Engineering a nanobody against McrB

The nanobody in this study covers a patch of helices and loops on the mitomycin resistance protein McrB of Streptomyces lavendulae. The surface is rich in aspartate and glutamate, with arginines and nonpolar side chains among them.

Target sequence: MTSSDGSDLTTLVNVGRSVARYFERIGITEIAQLRDRDPVELYERMSAAFGQRLDPCLLDTVMSAVDQAEGLPARPWWHYTPERKRLLAGEGHDRAGGTAGEGTA

Starting nanobody: QLQLVESGGGLVQAGGSMRLSCAASRNIINYRVGWHRQAPGKQRELVAKIEGELPAYADSVKGRFTISRDNTKNTVYLQMNSLKVEDTAVYYCAALETGARDTYWGQGTQVTVSS

Predicted structure:
Amino acid sequence: MTSSDGSDLTTLVNVGRSVARYFERIGITEIAQLRDRDPVELYERMSAAFGQRLDPCLLDTVMSAVDQAEGLPARPWWHYTPERKRLLAGEGHDRAGGTAGEGTA
Amino acid sequence: QLQLVESGGGLVQAGGSMRLSCAASRNIINYRVGWHRQAPGKQRELVAKIEGELPAYADSVKGRFTISRDNTKNTVYLQMNSLKVEDTAVYYCAALETGARDTYWGQGTQVTVSS
Repeated sequence: MTSSDGSDLTTLVNVGRSVARYFERIGITEIAQLRDRDPVELYERMSAAFGQRLDPCLLDTVMSAVDQAEGLPARPWWHYTPERKRLLAGEGHDRAGGTAGEGTA
Repeated sequence: QLQLVESGGGLVQAGGSMRLSCAASRNIINYRVGWHRQAPGKQRELVAKIEGELPAYADSVKGRFTISRDNTKNTVYLQMNSLKVEDTAVYYCAALETGARDTYWGQGTQVTVSS
């Protein structure tokens, strides 16, 4: 039982119980575990753990959570939406369809 | 095996300005790059990062520091204005590739602000 006022994920802005459960599914239960993490990597682990591609808007929330864990100011999740769209579309994670390298050609 | 080299540190009087550079050994367009600092006896803290074109700043430096990148030179800059004695620290550049778990760190550059 490691939940305390400063360690509970739901104390982060934009993180309610449902978002906290996504983090918990991949073994993240405390704010300190978010430091120096890549939000796309976390989102991909969450999607793998649930066996499906999760709502892309979850990534906005993950980006916000990581920023807060690193000591940066809280921002509304929609502040992250343009960069999230670039991260998921521009790199394309082009291996989603199994076509090697087409997204990079 | 991304290599990061910080430069631009040194001694500066309070109220002064300084620009740090973080030169990368390869293209960093798909990296999140941040500046961290560690004062003696304190934990290392993130002071600024740039994620694509989206900068973010710790409250302690907001309005005084500006992070920017020049992808043609594979370099990230930290412009530090209105420097205070409490800004004295070793400043580290760190880069994390999108989707990766491991952060690359530079060796650090000392910034000393004298009153």

Residues are numbered sequentially along each chain, not by an antibody scheme. At the outset, the nanobody's second binding loop, CDR2, forms salt bridges from Lys49 to target Asp67 and Glu70, while framework Leu46 rests against target Glu70 and Leu72. CDR3 lies along the target stretch from Arg37 to Glu41. Each variant is built from and compared with the best design so far, called the template. All structures and outcomes here come from computation, not from experiment.

1. Asparagine in place of Leu54, in CDR2, leaves predicted affinity about the same. Leucine lies against target His79 and Tyr80, whereas asparagine hydrogen-bonds to target Glu83. The polar contact may make up for the lost packing. The starting design remains the template.

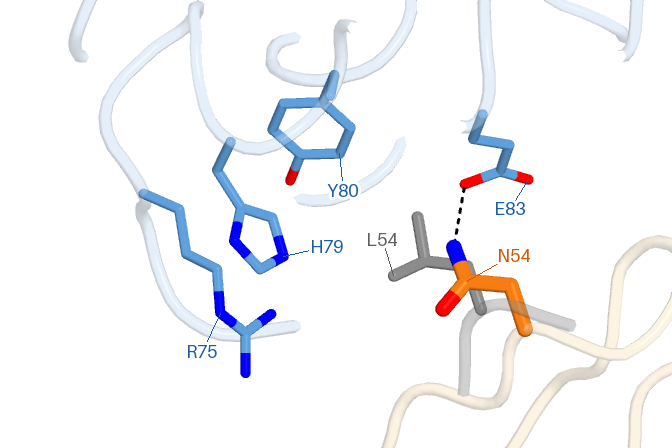
Asparagine in place of Leu54 near target His79, Tyr80 and Glu83, with the old side chain gray, the new one orange and target residues blue. The close-ups each come from a single predicted structure, whose polar contacts are dashed; a bond that most other predictions lack is treated as absent in the text.

2. With histidine in place of Arg101, in CDR3, the nanobody is predicted to bind more weakly. Arginine forms a salt bridge with target Glu41, despite the like charge of target Arg45 nearby. The shorter, mostly neutral histidine offers a hydrogen bond instead, suggesting that the charge pair is worth its cost. Arg101 stays.

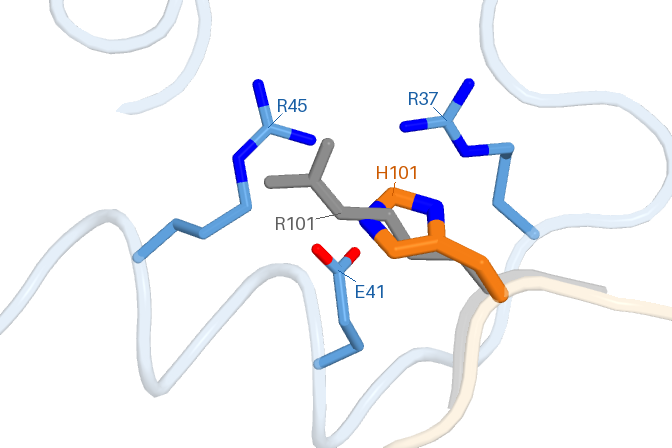
Histidine in place of Arg101, with target Arg37, Glu41 and Arg45.

3. Tyrosine in place of Glu51, in CDR2, and isoleucine in place of Thr98, in CDR3, together make little predicted difference. Tyrosine removes a negative charge near target Asp67 and meets target Pro39, Met63 and Glu83. Isoleucine, like threonine, touches target Val40 and Leu87. The contacts do not explain why the added packing brings no benefit, and the template is unchanged.

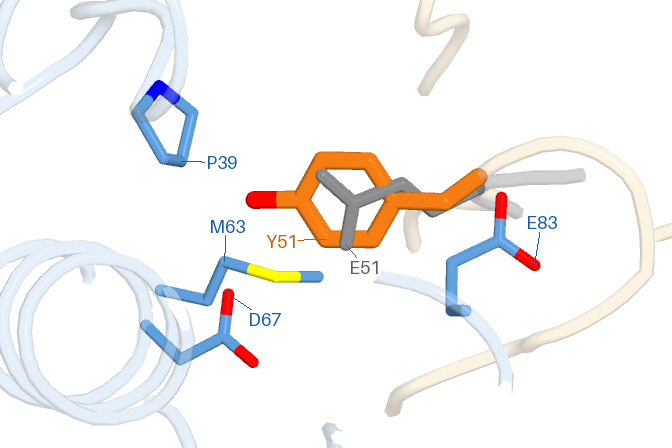
Tyrosine in place of Glu51, among target Pro39, Met63, Asp67 and Glu83.

4. Lysine in place of Arg32, in CDR1, and glycine in place of Ala100, in CDR3, give a predicted gain. Arginine only grazes target Asp38 and Pro39, but lysine forms a salt bridge with that aspartate. Position 100 stays marginal, and nanobody Leu54 adds contact with target Glu83. The salt bridge is a plausible cause, though neither edit is tested alone. Both enter the template.

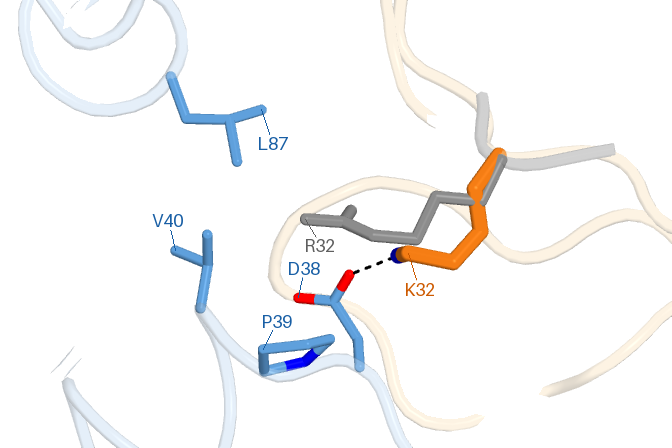
Lysine in place of Arg32, near target Asp38 and Pro39.

5. Arginine in place of Glu51, with isoleucine in place of Pro55 in CDR2, leaves predicted binding essentially level. Glutamate sits uncomfortably near target Asp38 and Asp67; arginine pairs with the former and touches target Glu83 and Leu87. Nanobody Lys32, however, switches from target Asp38 to Glu70, so the aspartate merely changes partners. Position 55 only brushes target Arg75 either way. Neither edit is kept.

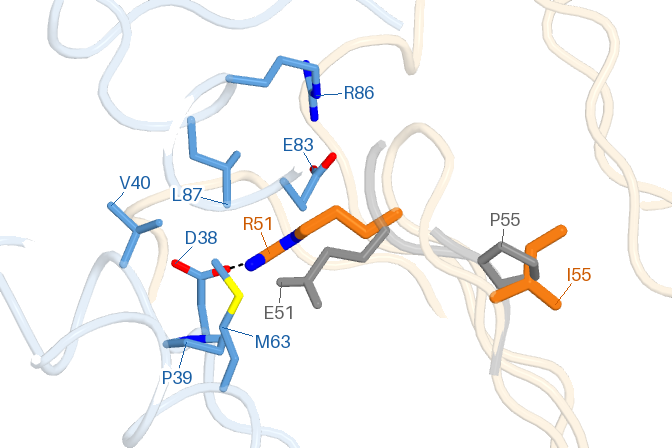
Arginine in place of Glu51 and isoleucine in place of Pro55, with target Asp38, Glu83 and Leu87.

6. With tyrosine in place of Glu51 as the sole edit, predicted affinity is higher. A neutral ring against target Pro39, Met63 and Glu83 replaces a carboxylate near two target aspartates, probably easing repulsion. Variant 3 carries this edit too, but with a second edit and on an earlier template, so context appears to matter. Tyr51 joins the template.

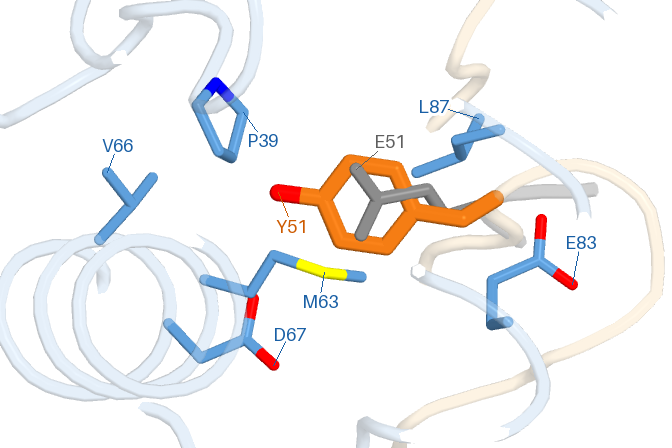
Tyrosine in place of Glu51, with target Pro39, Met63, Asp67 and Glu83.

7. Threonine in place of Tyr51 is predicted to bind about as tightly. It gives up the ring's packing and scarcely reaches target Glu83 and Leu87, while nanobody Arg101 gains contact with target Arg37 and Arg45. The gain in variant 6 may therefore owe more to removing the charge than to adding the ring. The template keeps tyrosine.

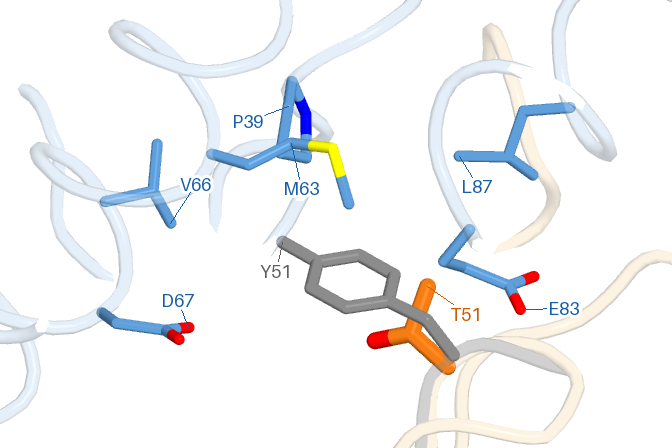
Threonine in place of Tyr51, with target Pro39, Met63, Glu83 and Leu87.

8. Isoleucine in place of both Pro55 and Thr98 brings a predicted gain. Position 55 has no lasting contact before or after. In this template Thr98 touches only target Val40, whereas the larger, nonpolar isoleucine also reaches target Leu87. Nanobody Tyr51 leaves target Glu83, meets target Leu87 and hydrogen-bonds to target Asp38. A better-filled hydrophobic patch may be responsible, but the edits' shares cannot be separated. Both are carried forward.

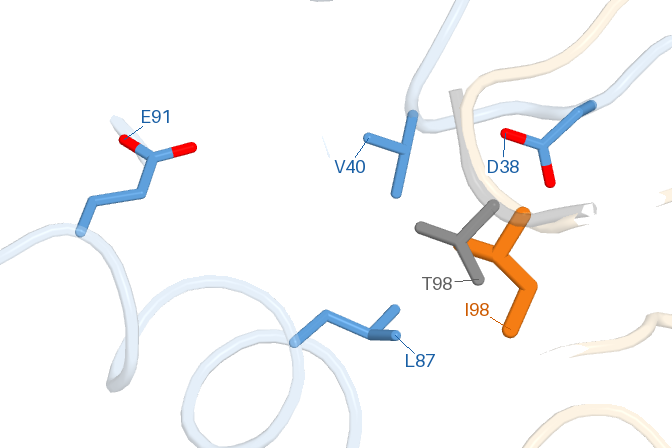
Isoleucine in place of Thr98, beside target Val40 and Leu87.

9. Glycine in place of Ala56, in CDR2, has no appreciable effect on predicted affinity. Both residues merely skim target Leu72, so the methyl group probably contributes little. New contacts from nanobody Ile29 and Asn30 to target residues 93 to 95 bring no evident benefit. The template stands.

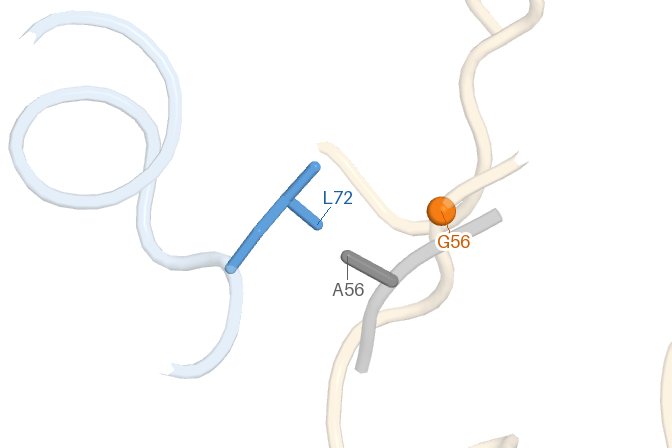
Glycine in place of Ala56, near target Leu72.

10. Lysine in place of Gly52, in CDR2, and asparagine in place of Gly99, in CDR3, cause a large predicted loss. In the template, Gly52 lies just within reach of target Glu83, and the Gly99 backbone hydrogen-bonds to target Asp38. The variant cannot be placed reliably on McrB, so its contacts are unknown. Either site may need glycine's small size or backbone freedom, and both glycines are retained.

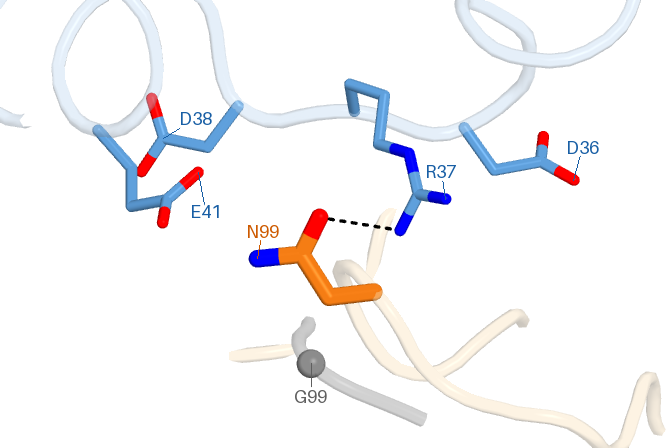
Asparagine in place of Gly99, with the old nanobody laid onto the new pose near target Asp36, Arg37, Asp38 and Glu41.

11. Glutamine in place of Glu53, in CDR2, and arginine in place of Leu96, in CDR3, yield neither a predicted gain nor a loss. Glutamine keeps a backbone hydrogen bond to target Glu83 and adds a hydrogen bond to target Arg86. Where leucine rests on target Arg37 and Asp38, arginine forms salt bridges with target Asp36 and Asp38. Nanobody Lys32 also turns to target Asp36, abandoning target Glu70 and the Arg37 backbone, which may offset these additions. Neither edit is adopted.

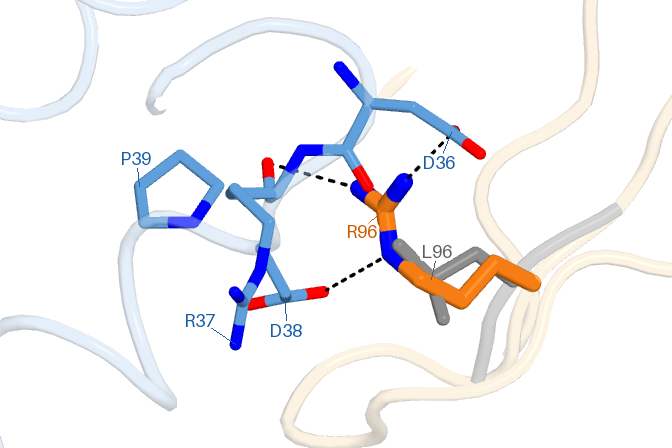
Arginine in place of Leu96, with target Asp36, Arg37 and Asp38.

12. With arginine in place of Lys32 and histidine in place of Lys49, predicted affinity is lower. Position 32 keeps its salt bridge to target Glu70 but loses its hydrogen bond to the target Arg37 backbone. Position 49 trades salt bridges with target Asp67 and Glu70 for a hydrogen bond to the aspartate. Lost charge pairing is a likely cause, though either edit could contribute. Both lysines stay.

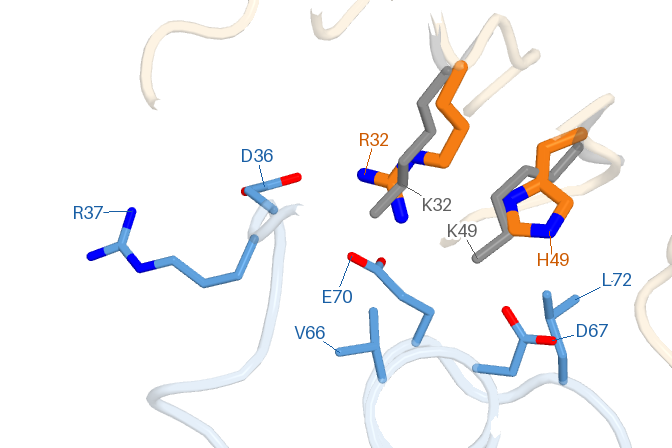
Arginine in place of Lys32 and histidine in place of Lys49, with target Arg37, Asp67, Glu70 and Leu72.

13. Given arginine in place of Tyr51, the nanobody is predicted to bind far more weakly. Tyrosine's contacts with target Asp38, Pro39, Met63 and Leu87 disappear, and arginine pairs with target Asp67 and Glu83 in a different binding pose. New salt bridges apparently cannot compensate for disrupting the earlier fit. The template is unchanged.

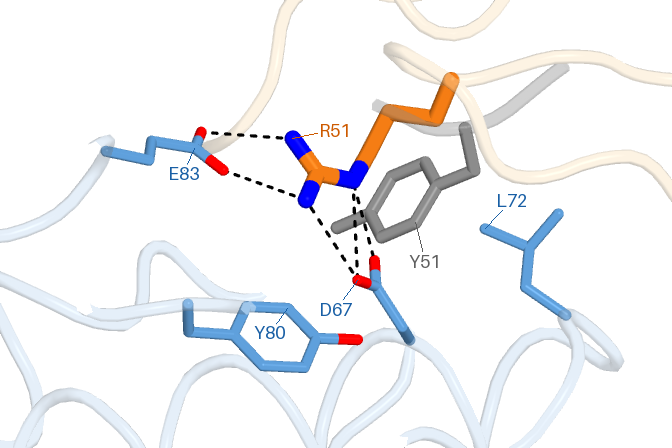
Arginine in place of Tyr51, with the old nanobody laid onto the new pose near target Asp67, Leu72 and Glu83.

14. Arginine in place of Leu96, now alone, hardly alters predicted affinity. It again replaces leucine's nonpolar contact with salt bridges to target Asp36 and Asp38 and hydrogen bonds to the neighboring backbone. Again nanobody Lys32 releases target Glu70 and Arg37, supporting the idea that one set of polar contacts displaces another. Leucine remains.

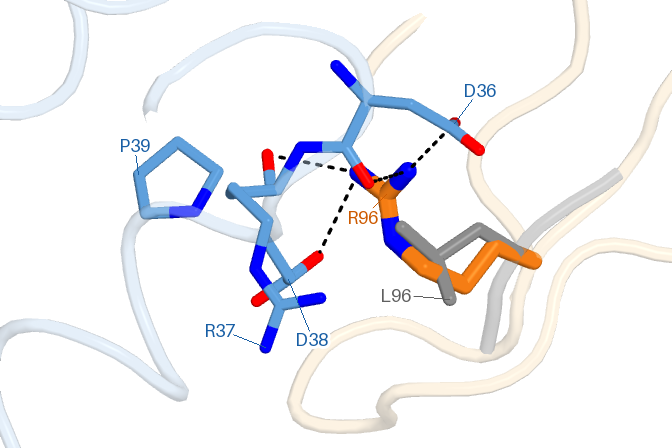
Arginine in place of Leu96, along target residues Asp36 to Pro39.

15. Glutamate in place of Tyr51 and threonine in place of Ile98 produce a predicted loss. Negative charge returns near target Asp38 and Asp67, and the ring's contacts vanish. Position 98 loses target Leu87, and nanobody Lys32 loses its salt bridge to target Glu70. Repulsion and reduced packing may both contribute, and neither edit is kept.

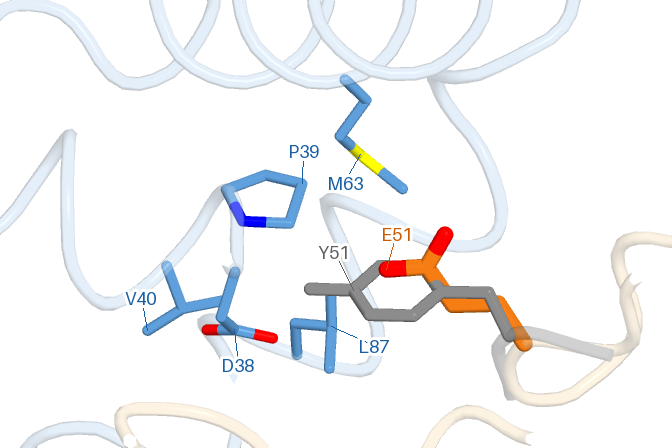
Glutamate in place of Tyr51, with target Asp38, Pro39, Met63 and Leu87.

The best design is variant 8, which carries Lys32, Tyr51, Ile55, Ile98 and Gly100. Its interface is modelled with confidence, and it is predicted to bind far more tightly than the starting nanobody.

Final nanobody: QLQLVESGGGLVQAGGSMRLSCAASRNIINYKVGWHRQAPGKQRELVAKIYGELIAYADSVKGRFTISRDNTKNTVYLQMNSLKVEDTAVYYCAALEIGGRDTYWGQGTQVTVSS

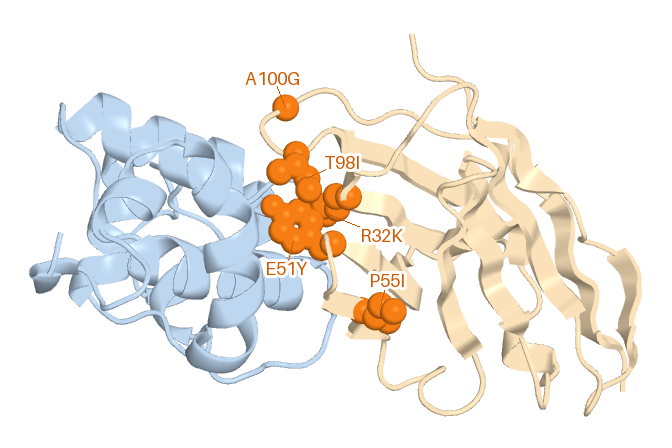
The final complex, with McrB pale blue, the nanobody pale orange and side chains that differ from the start as orange spheres.

The predictions favor a binder that meets McrB's acidic residues with well-placed positive charges: Lys49 at target Asp67 and Glu70, Lys32 at target Glu70, and Arg101 at target Glu41. They favor an uncharged residue at position 51, where tyrosine covers target Pro39 and Met63, although threonine does about as well where tested. Nonpolar side chains complete the modelled interface, with Ile98 on target Val40 and Leu87, Leu46 on target Leu72, and replaceable leucines at positions 54 and 96.

The predictions argue against either charge at position 51, histidine at 101, and the paired replacement of Lys32 and Lys49 or of Gly52 and Gly99. Extra salt bridges offer no predicted advantage when they displace existing ones.